The binder covers a largely helical surface of a MaoC-like domain-containing protein from Pseudomonadota, where two helical stretches and the short loop between them present several aspartates among tyrosine and aliphatic side chains. The binder is an antibody Fv.

Target sequence: MQKTVKQTQALFDNYGVLNGDNDILHYDDAYAKQRGFRGTLGHGLMYTAYVCDLGAKKFGRDWHYKGRLTVKYVRGVCPGDDLVTTITSDNQVHCKSQFDTTLVGTVGLA

Starting design: VH: QVQLVQSGAEVKKPGSSVKVSCKASGGSFSNFFIHWVRQAPGQGLEWIGKIFPRDGYINYNQKFKGRATITADKSTSTAYMELSSLRSEDTAVYYCARGSVRNRFALVYWGQGTLVTVSS VL: QIQLTQSPSSLSASVGDRVTITCSASSSSYRLYWYQQKPGKAPKAWIYYISNLMSGVPSRFSGSGSGTDYTLTISSLQPEDFATYYCQQYDSGYYTFGGGTKVEIK

Here is the predicted structure of the unmutated complex.
């Protein structure tokens, strides 16, 4: 089970408006590049939301009551990346861009 | 409430320097860029530059590089803009401004402006 | 080097008129903003991310655009809308303002 989301600066900016995340690395590309990144960084909770969306699709209604996830953010995602979120048949989770694995973890029911 | 309060109006002679202050209150100082923008009488807005007070990262408009110096003092929550080698064309209202949490790249909060008059 | 060309530089209009102001950029950016400024006052942020109204901005204002061409439209001009409007773009650490459009009573 898999979902691909094109990452854009607009997504990062709009998520920040929604939840108020203050970290400038999500927003200022010149600052982020000066710090050694390829560009601005996506919000870790955005990737977790993609996992939750697939979890709901895989487990249906039980996800709301019994859903459980554990994730680790391992690399950043930048504007222009295609972020592929995958839940395997054995309930392993990863997010991958063209450049890196960005998130790893597990999902399931308690 | 975020507030930006600037130093008072100044009258300067050509060739001198001016330093305008901008004291911030009502929110985090170090985690937002402080911008400087000027407006000559009857003219448009002109961006001078910005500073990130947490670590002193600065960008200047190329037009002002070499004449403008932007600094920040985290202990007093105050940003400064100094303009050297003043000319009559530098007569303007000078504003400090910053974004908000929800709109980091819109200049949402503005100081009241500081009139700098350069005349002999 | 970002260039931001705003037109017209001024216009005269009557209450009730539809007004359109344009802003052309040398490069595209989602980070395109509009400001309203009245004489003797600091500018007010008006529209963010091309088309989103700041809180308290009347619904007769709209923003649109894609690529490098952007517009601010007032569907039915009101007396309080006579002001100067500026577009502004962020790109690669730098801010650029358009030259402004003064909207005057006819």

All structures, and the direction of every change in binding, are computed and have not been checked by experiment. Numbering is sequential along each chain. Binder residues are labelled heavy or light, and unlabelled residues belong to the target. Each candidate is made from, and compared with, the best design so far, called the parent.

Heavy R104P with light Y30H ranks better than the starting design. In CDR-H3, the proline gives up the arginine's hydrogen bonds to N22 but still rests against N22 and Y27, while heavy R102 gains a hydrogen bond to the L18 backbone. In CDR-L1, the histidine trades a hydrogen bond to N14 for one to D13 and extends its packing from A10 to Q9 and D13. A stiffer loop or a better partner for the aspartate could account for the gain, and both mutations are carried forward.

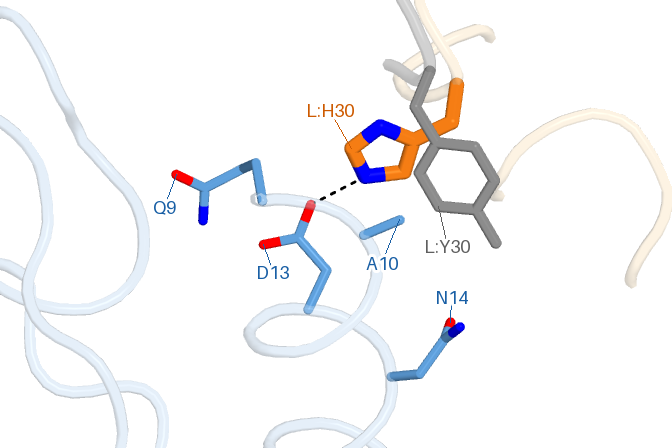
Light Y30H, with the old side chain in gray, the new one in orange and target Q9, A10, D13 and N14 in blue. These views use one predicted model apiece and draw its polar contacts as dashes; the text goes by what most predictions agree on, which may be fewer bonds.

Light R31N scores below the parent. This CDR-L1 arginine forms a salt bridge with D13, hydrogen-bonds to the Y27 backbone and lies against Q9. Asparagine only grazes D13, and in this parent it apparently offers nothing to offset the lost contacts.

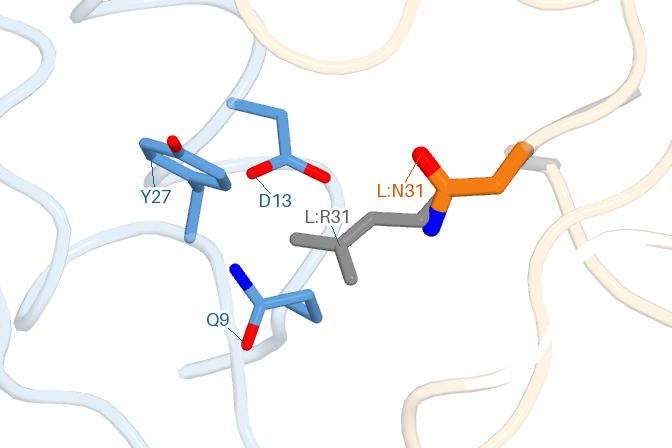
Light R31N beside target Q9, D13 and Y27.

For heavy D55L/R102I/P104E, the predicted effect is strongly negative. In the parent, heavy D55 in CDR-H2 bonds to Y31 and R35, heavy R102 to the backbone of V17 and L18, and heavy P104 sits against N22 and Y27. The candidate cannot be placed reliably on the target, so its contacts are unknown and no single mutation can be blamed.

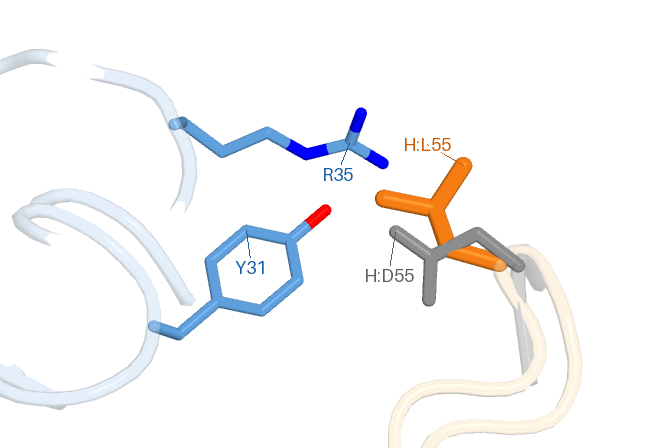
Heavy D55L, laid onto the parent's pose, with target Y31 and R35.

Heavy Y57H/P104Y with light G93Y ranks worse. The CDR-H2 histidine keeps contact with Y31 and Q34 and adds a hydrogen bond to Q34, while heavy Y104 meets I24 in place of Y27. In CDR-L3, light Y93 leans on A30, which glycine only skimmed, and light Y90 loses its hydrogen bond to D29. The two bulky tyrosines may disturb the fit of their loops.

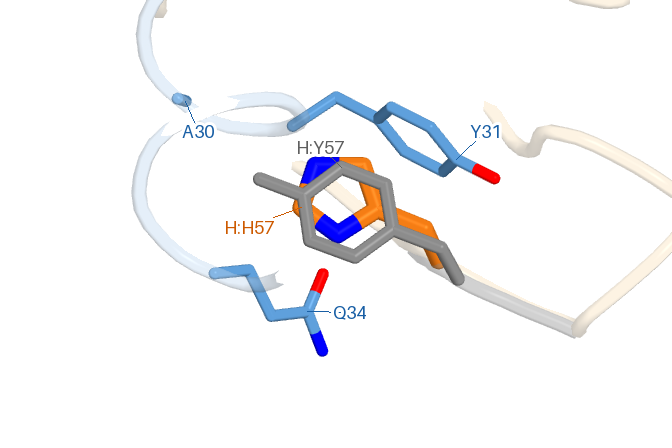
Heavy Y57H near target A30, Y31 and Q34.

Heavy R54K/N103L with light Y49F scores above the parent. Heavy K54 loses a marginal contact with D23 and I24, heavy L103 remains at the edge of V17, and light F49 in CDR-L2 covers D13 and V17 as the tyrosine did. Nearby, heavy V101 gains packing against N22 and heavy R102 against V17, while light Y48 leaves V17. These small shifts do not clearly explain the gain. All three mutations are kept.

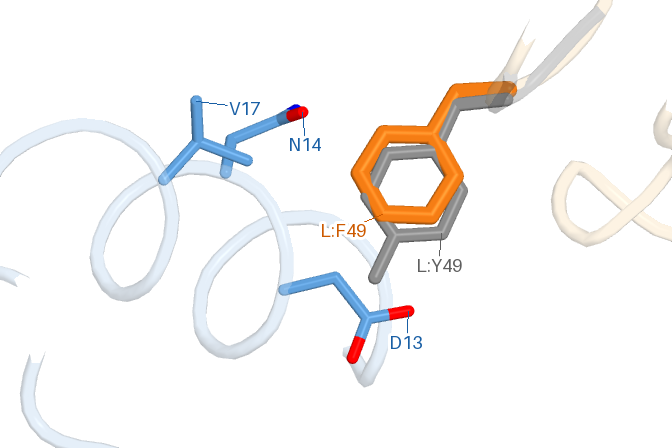
Light Y49F with target D13, N14 and V17.

Heavy D55I/Y57L ranks far worse. Both aliphatic side chains still touch Y31, but the hydrogen bond to Y31, the salt bridge with R35 and the contact with Q34 disappear, as does the bond from light Y90 to D29. This suggests that hydrophobic contact alone is a poor match for the polar groups facing CDR-H2.

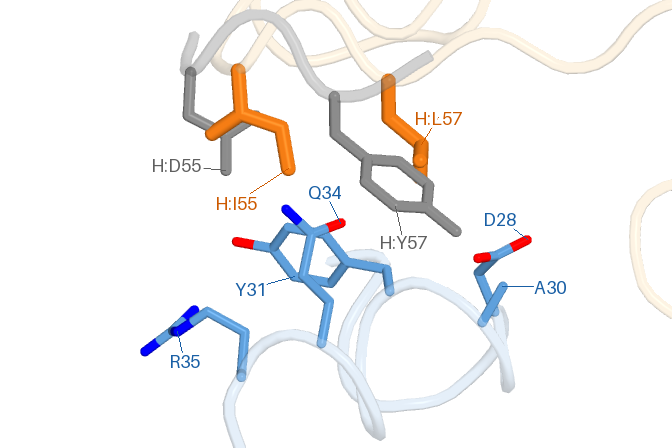
Heavy D55I/Y57L facing target D28, A30, Y31, Q34 and R35.

Heavy R102W with light H30W/Y90H has a large negative predicted effect. Heavy W102 lies on N19 and G20 without the arginine's backbone hydrogen bonds. Light W30 contacts A10 and N14 but no longer bonds to D13, and light H90 loses the tyrosine's bonds to D28 and D29. Removing polar contacts from three loops at once probably costs more than the larger rings return.

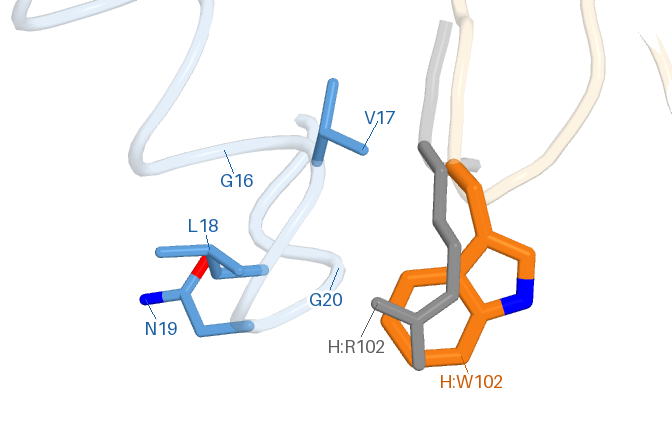
Heavy R102W along target G16 through G20.

Heavy F52M ranks level with the parent, which is retained. Methionine fills the same CDR-H2 position against I24 and Y31, while heavy F33 and light Y90 gain some packing. A flexible hydrophobic side chain seems to serve here as well as a ring.

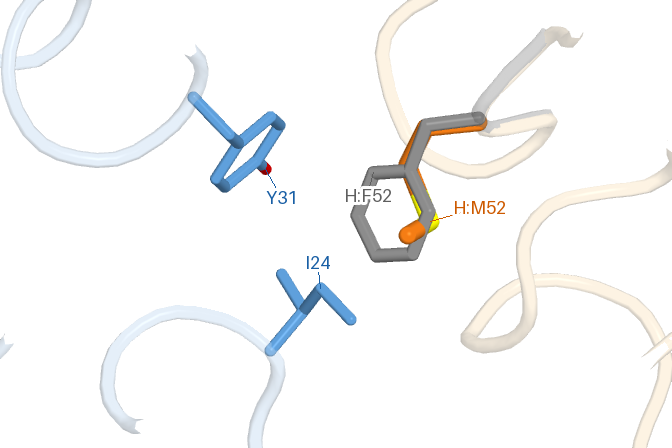
Heavy F52M with target I24 and Y31.

Heavy F33N/V101F with light R31K scores far below the parent. In CDR-H1, asparagine loses most of the ring's contact with I24 and D28. Heavy F101 still covers G20 and N22, and light K31 keeps the bonds to D13 and Y27, though it leaves Q9. Light H30 also loses its bond to D13, and light D91 comes close to the like-charged D29. Lost packing and charge repulsion are both plausible causes.

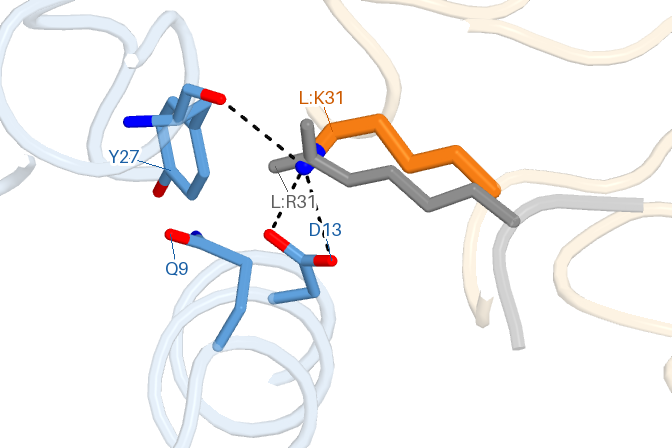
Light R31K near target Q9, D13 and Y27.

The predicted effect of heavy V101L is neutral, and the mutation is not kept. Leucine meets G20 and N22 as valine does, and heavy F32 picks up contact with N22. The target loop appears to accept the extra bulk without rewarding it.

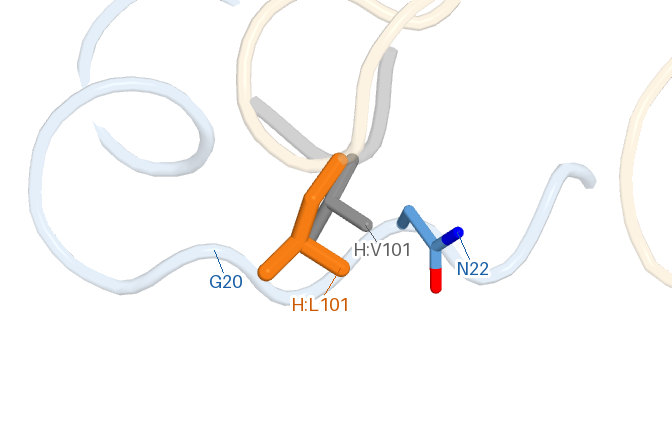
Heavy V101L beside target G20 and N22.

Heavy R102G with light F49Y/G93A ranks about the same, leaving the parent in place. Glycine loses the arginine's bonds to V17 and L18, but its backbone bonds to N22. New hydrogen bonds also join heavy N31 to N22 and heavy Y57 to D28, which may compensate for this loss and for reduced aromatic packing. Light Y49 touches D13 but no longer V17, and light A93 stays peripheral.

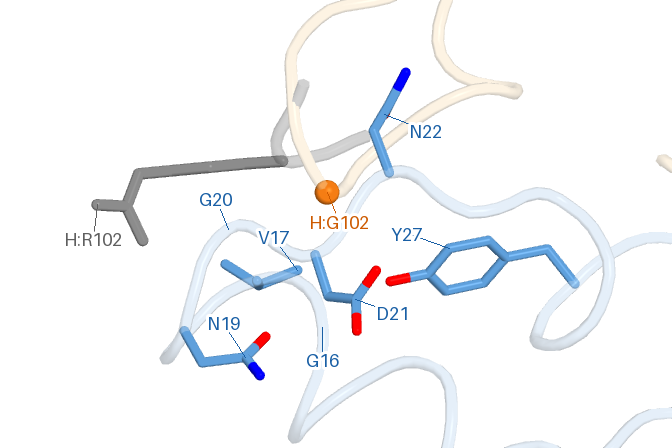
Heavy R102G with target G16, V17, N19, G20, D21, N22 and Y27.

Heavy R102G with light H30Y ranks worse. Here the glycine only skims the target loop and makes no replacement hydrogen bond, while light Y30 keeps A10 but loses Q9 and D13. Because the glycine is tolerated in the preceding candidate, the histidine's loss is a likely contributor, although the differing companion mutations leave this uncertain.

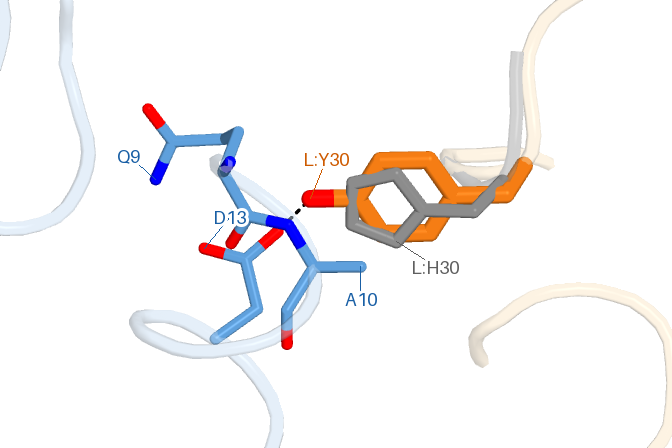
Light H30Y beside target Q9, A10 and D13.

Heavy F105L scores far above the parent and is carried forward. At this CDR-H3 position, leucine contacts Y27 and D28 just as phenylalanine does. Around it, heavy F33 gains contact with Y31, and light Y90 settles against D28 and adds a hydrogen bond to the D29 backbone. The smaller side chain may let the neighbouring loops sit closer to the target.

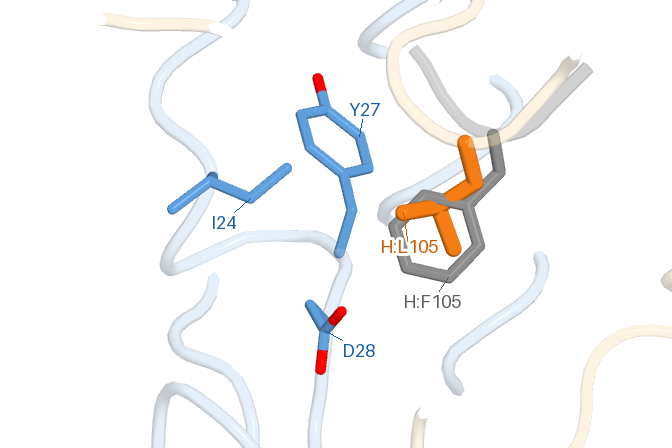
Heavy F105L with target I24, Y27 and D28.

For heavy F32Q/L103F, the predicted effect is negative. Heavy F103 makes fuller contact with V17 than leucine does, but the CDR-H1 glutamine largely releases N22, and heavy D55 loses its salt bridge with R35. The added hydrophobic contact apparently does not cover these losses.

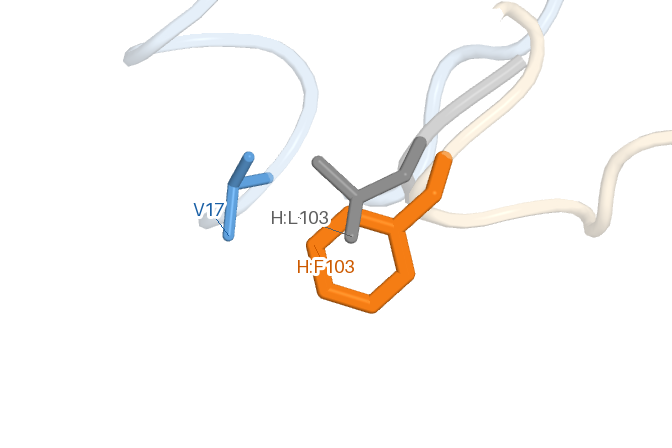
Heavy L103F next to target V17.

Light F49K ranks worse. Lysine exchanges the ring's packing against D13 for a hydrogen bond to N14 and forms no salt bridge with the aspartate. An aromatic surface seems to suit this position better than a complementary charge.

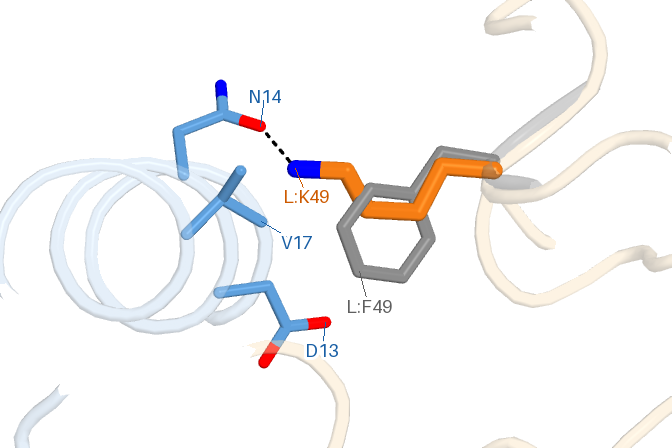
Light F49K near target D13, N14 and V17.

Heavy N31V with light R31L scores on a par with the parent and is not adopted. Heavy V31, like the asparagine, hardly reaches N22. Light L31 gives up the bonds to D13 and Y27, while light H30 shifts its packing from Q9 to D13 and light F49 gains V17. These adjustments may compensate, but the contacts do not fully explain why leucine is tolerated here when light R31N is not in an earlier parent.

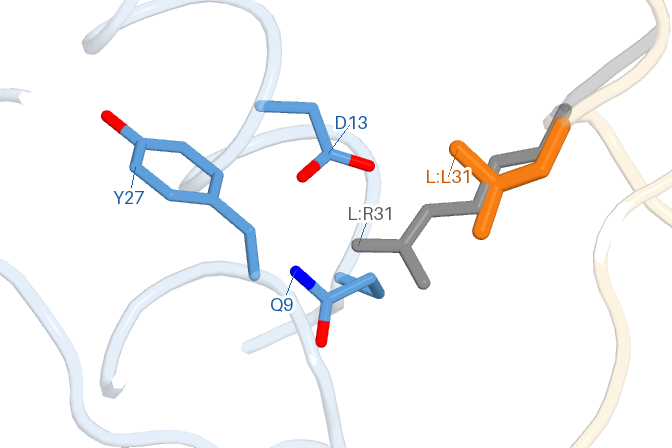
Light R31L with target Q9, D13 and Y27.

Heavy V101Y/R102S with light F49E ranks far worse. Heavy Y101 keeps its packing and adds a hydrogen bond to the G20 backbone, but heavy S102 loses the bonds to V17 and L18. Light E49 replaces a ring with a negative charge beside D13. Repulsion probably contributes, though its share is not isolated.

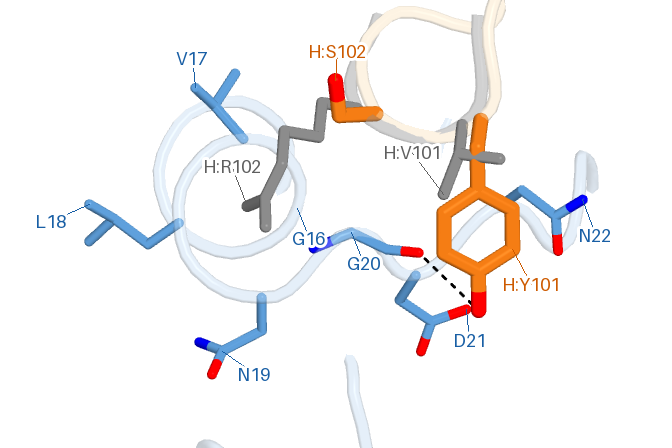
Heavy V101Y/R102S along target G16 through N22.

The best design overall is the heavy F105L candidate, which carries heavy R54K/N103L/R104P/F105L and light Y30H/Y49F. It ranks far better than the starting design, and its interface is predicted with confidence.

Final design: VH: QVQLVQSGAEVKKPGSSVKVSCKASGGSFSNFFIHWVRQAPGQGLEWIGKIFPKDGYINYNQKFKGRATITADKSTSTAYMELSSLRSEDTAVYYCARGSVRLPLALVYWGQGTLVTVSS VL: QIQLTQSPSSLSASVGDRVTITCSASSSSHRLYWYQQKPGKAPKAWIYFISNLMSGVPSRFSGSGSGTDYTLTISSLQPEDFATYYCQQYDSGYYTFGGGTKVEIK

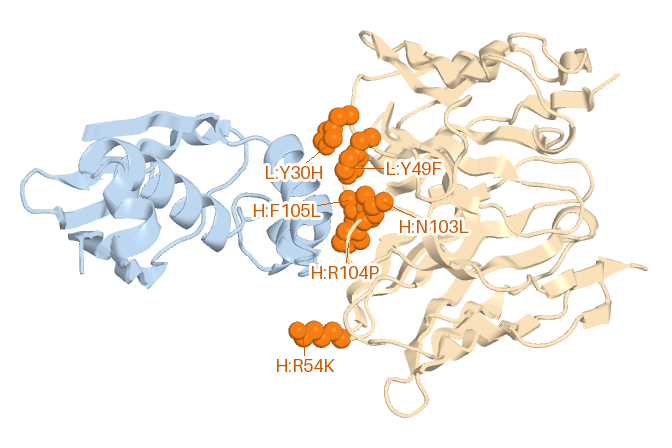
The final complex, with the target in pale blue, the binder in pale orange and side chains that differ from the start as orange spheres.

The predictions favor a binder that packs hydrophobic side chains around I24, Y27 and Y31 and supplies polar partners for the neighbouring charges. The clearest preference is for leucine over phenylalanine at heavy 105, with heavy F33, heavy Y57 and heavy P104 providing further packing. The favored polar arrangement pairs heavy D55 with Y31 and R35, heavy K50 with D28, light Y90 with D28 and D29, and light H30 with D13. Support for these pairings comes from combined mutations or, for heavy K50, from the modelled structure alone.

Light 49 is best left aromatic, whereas heavy 52 accepts phenylalanine or methionine and heavy 101 accepts valine or leucine. Arginines at heavy 102 and light 31 make useful bonds but are replaceable in some combinations. The predictions disfavor a charged residue at light 49, asparagine at light 31, aliphatic residues at heavy 55 and 57 together, and combinations that remove the hydrogen-bonding partners of the target's aspartates.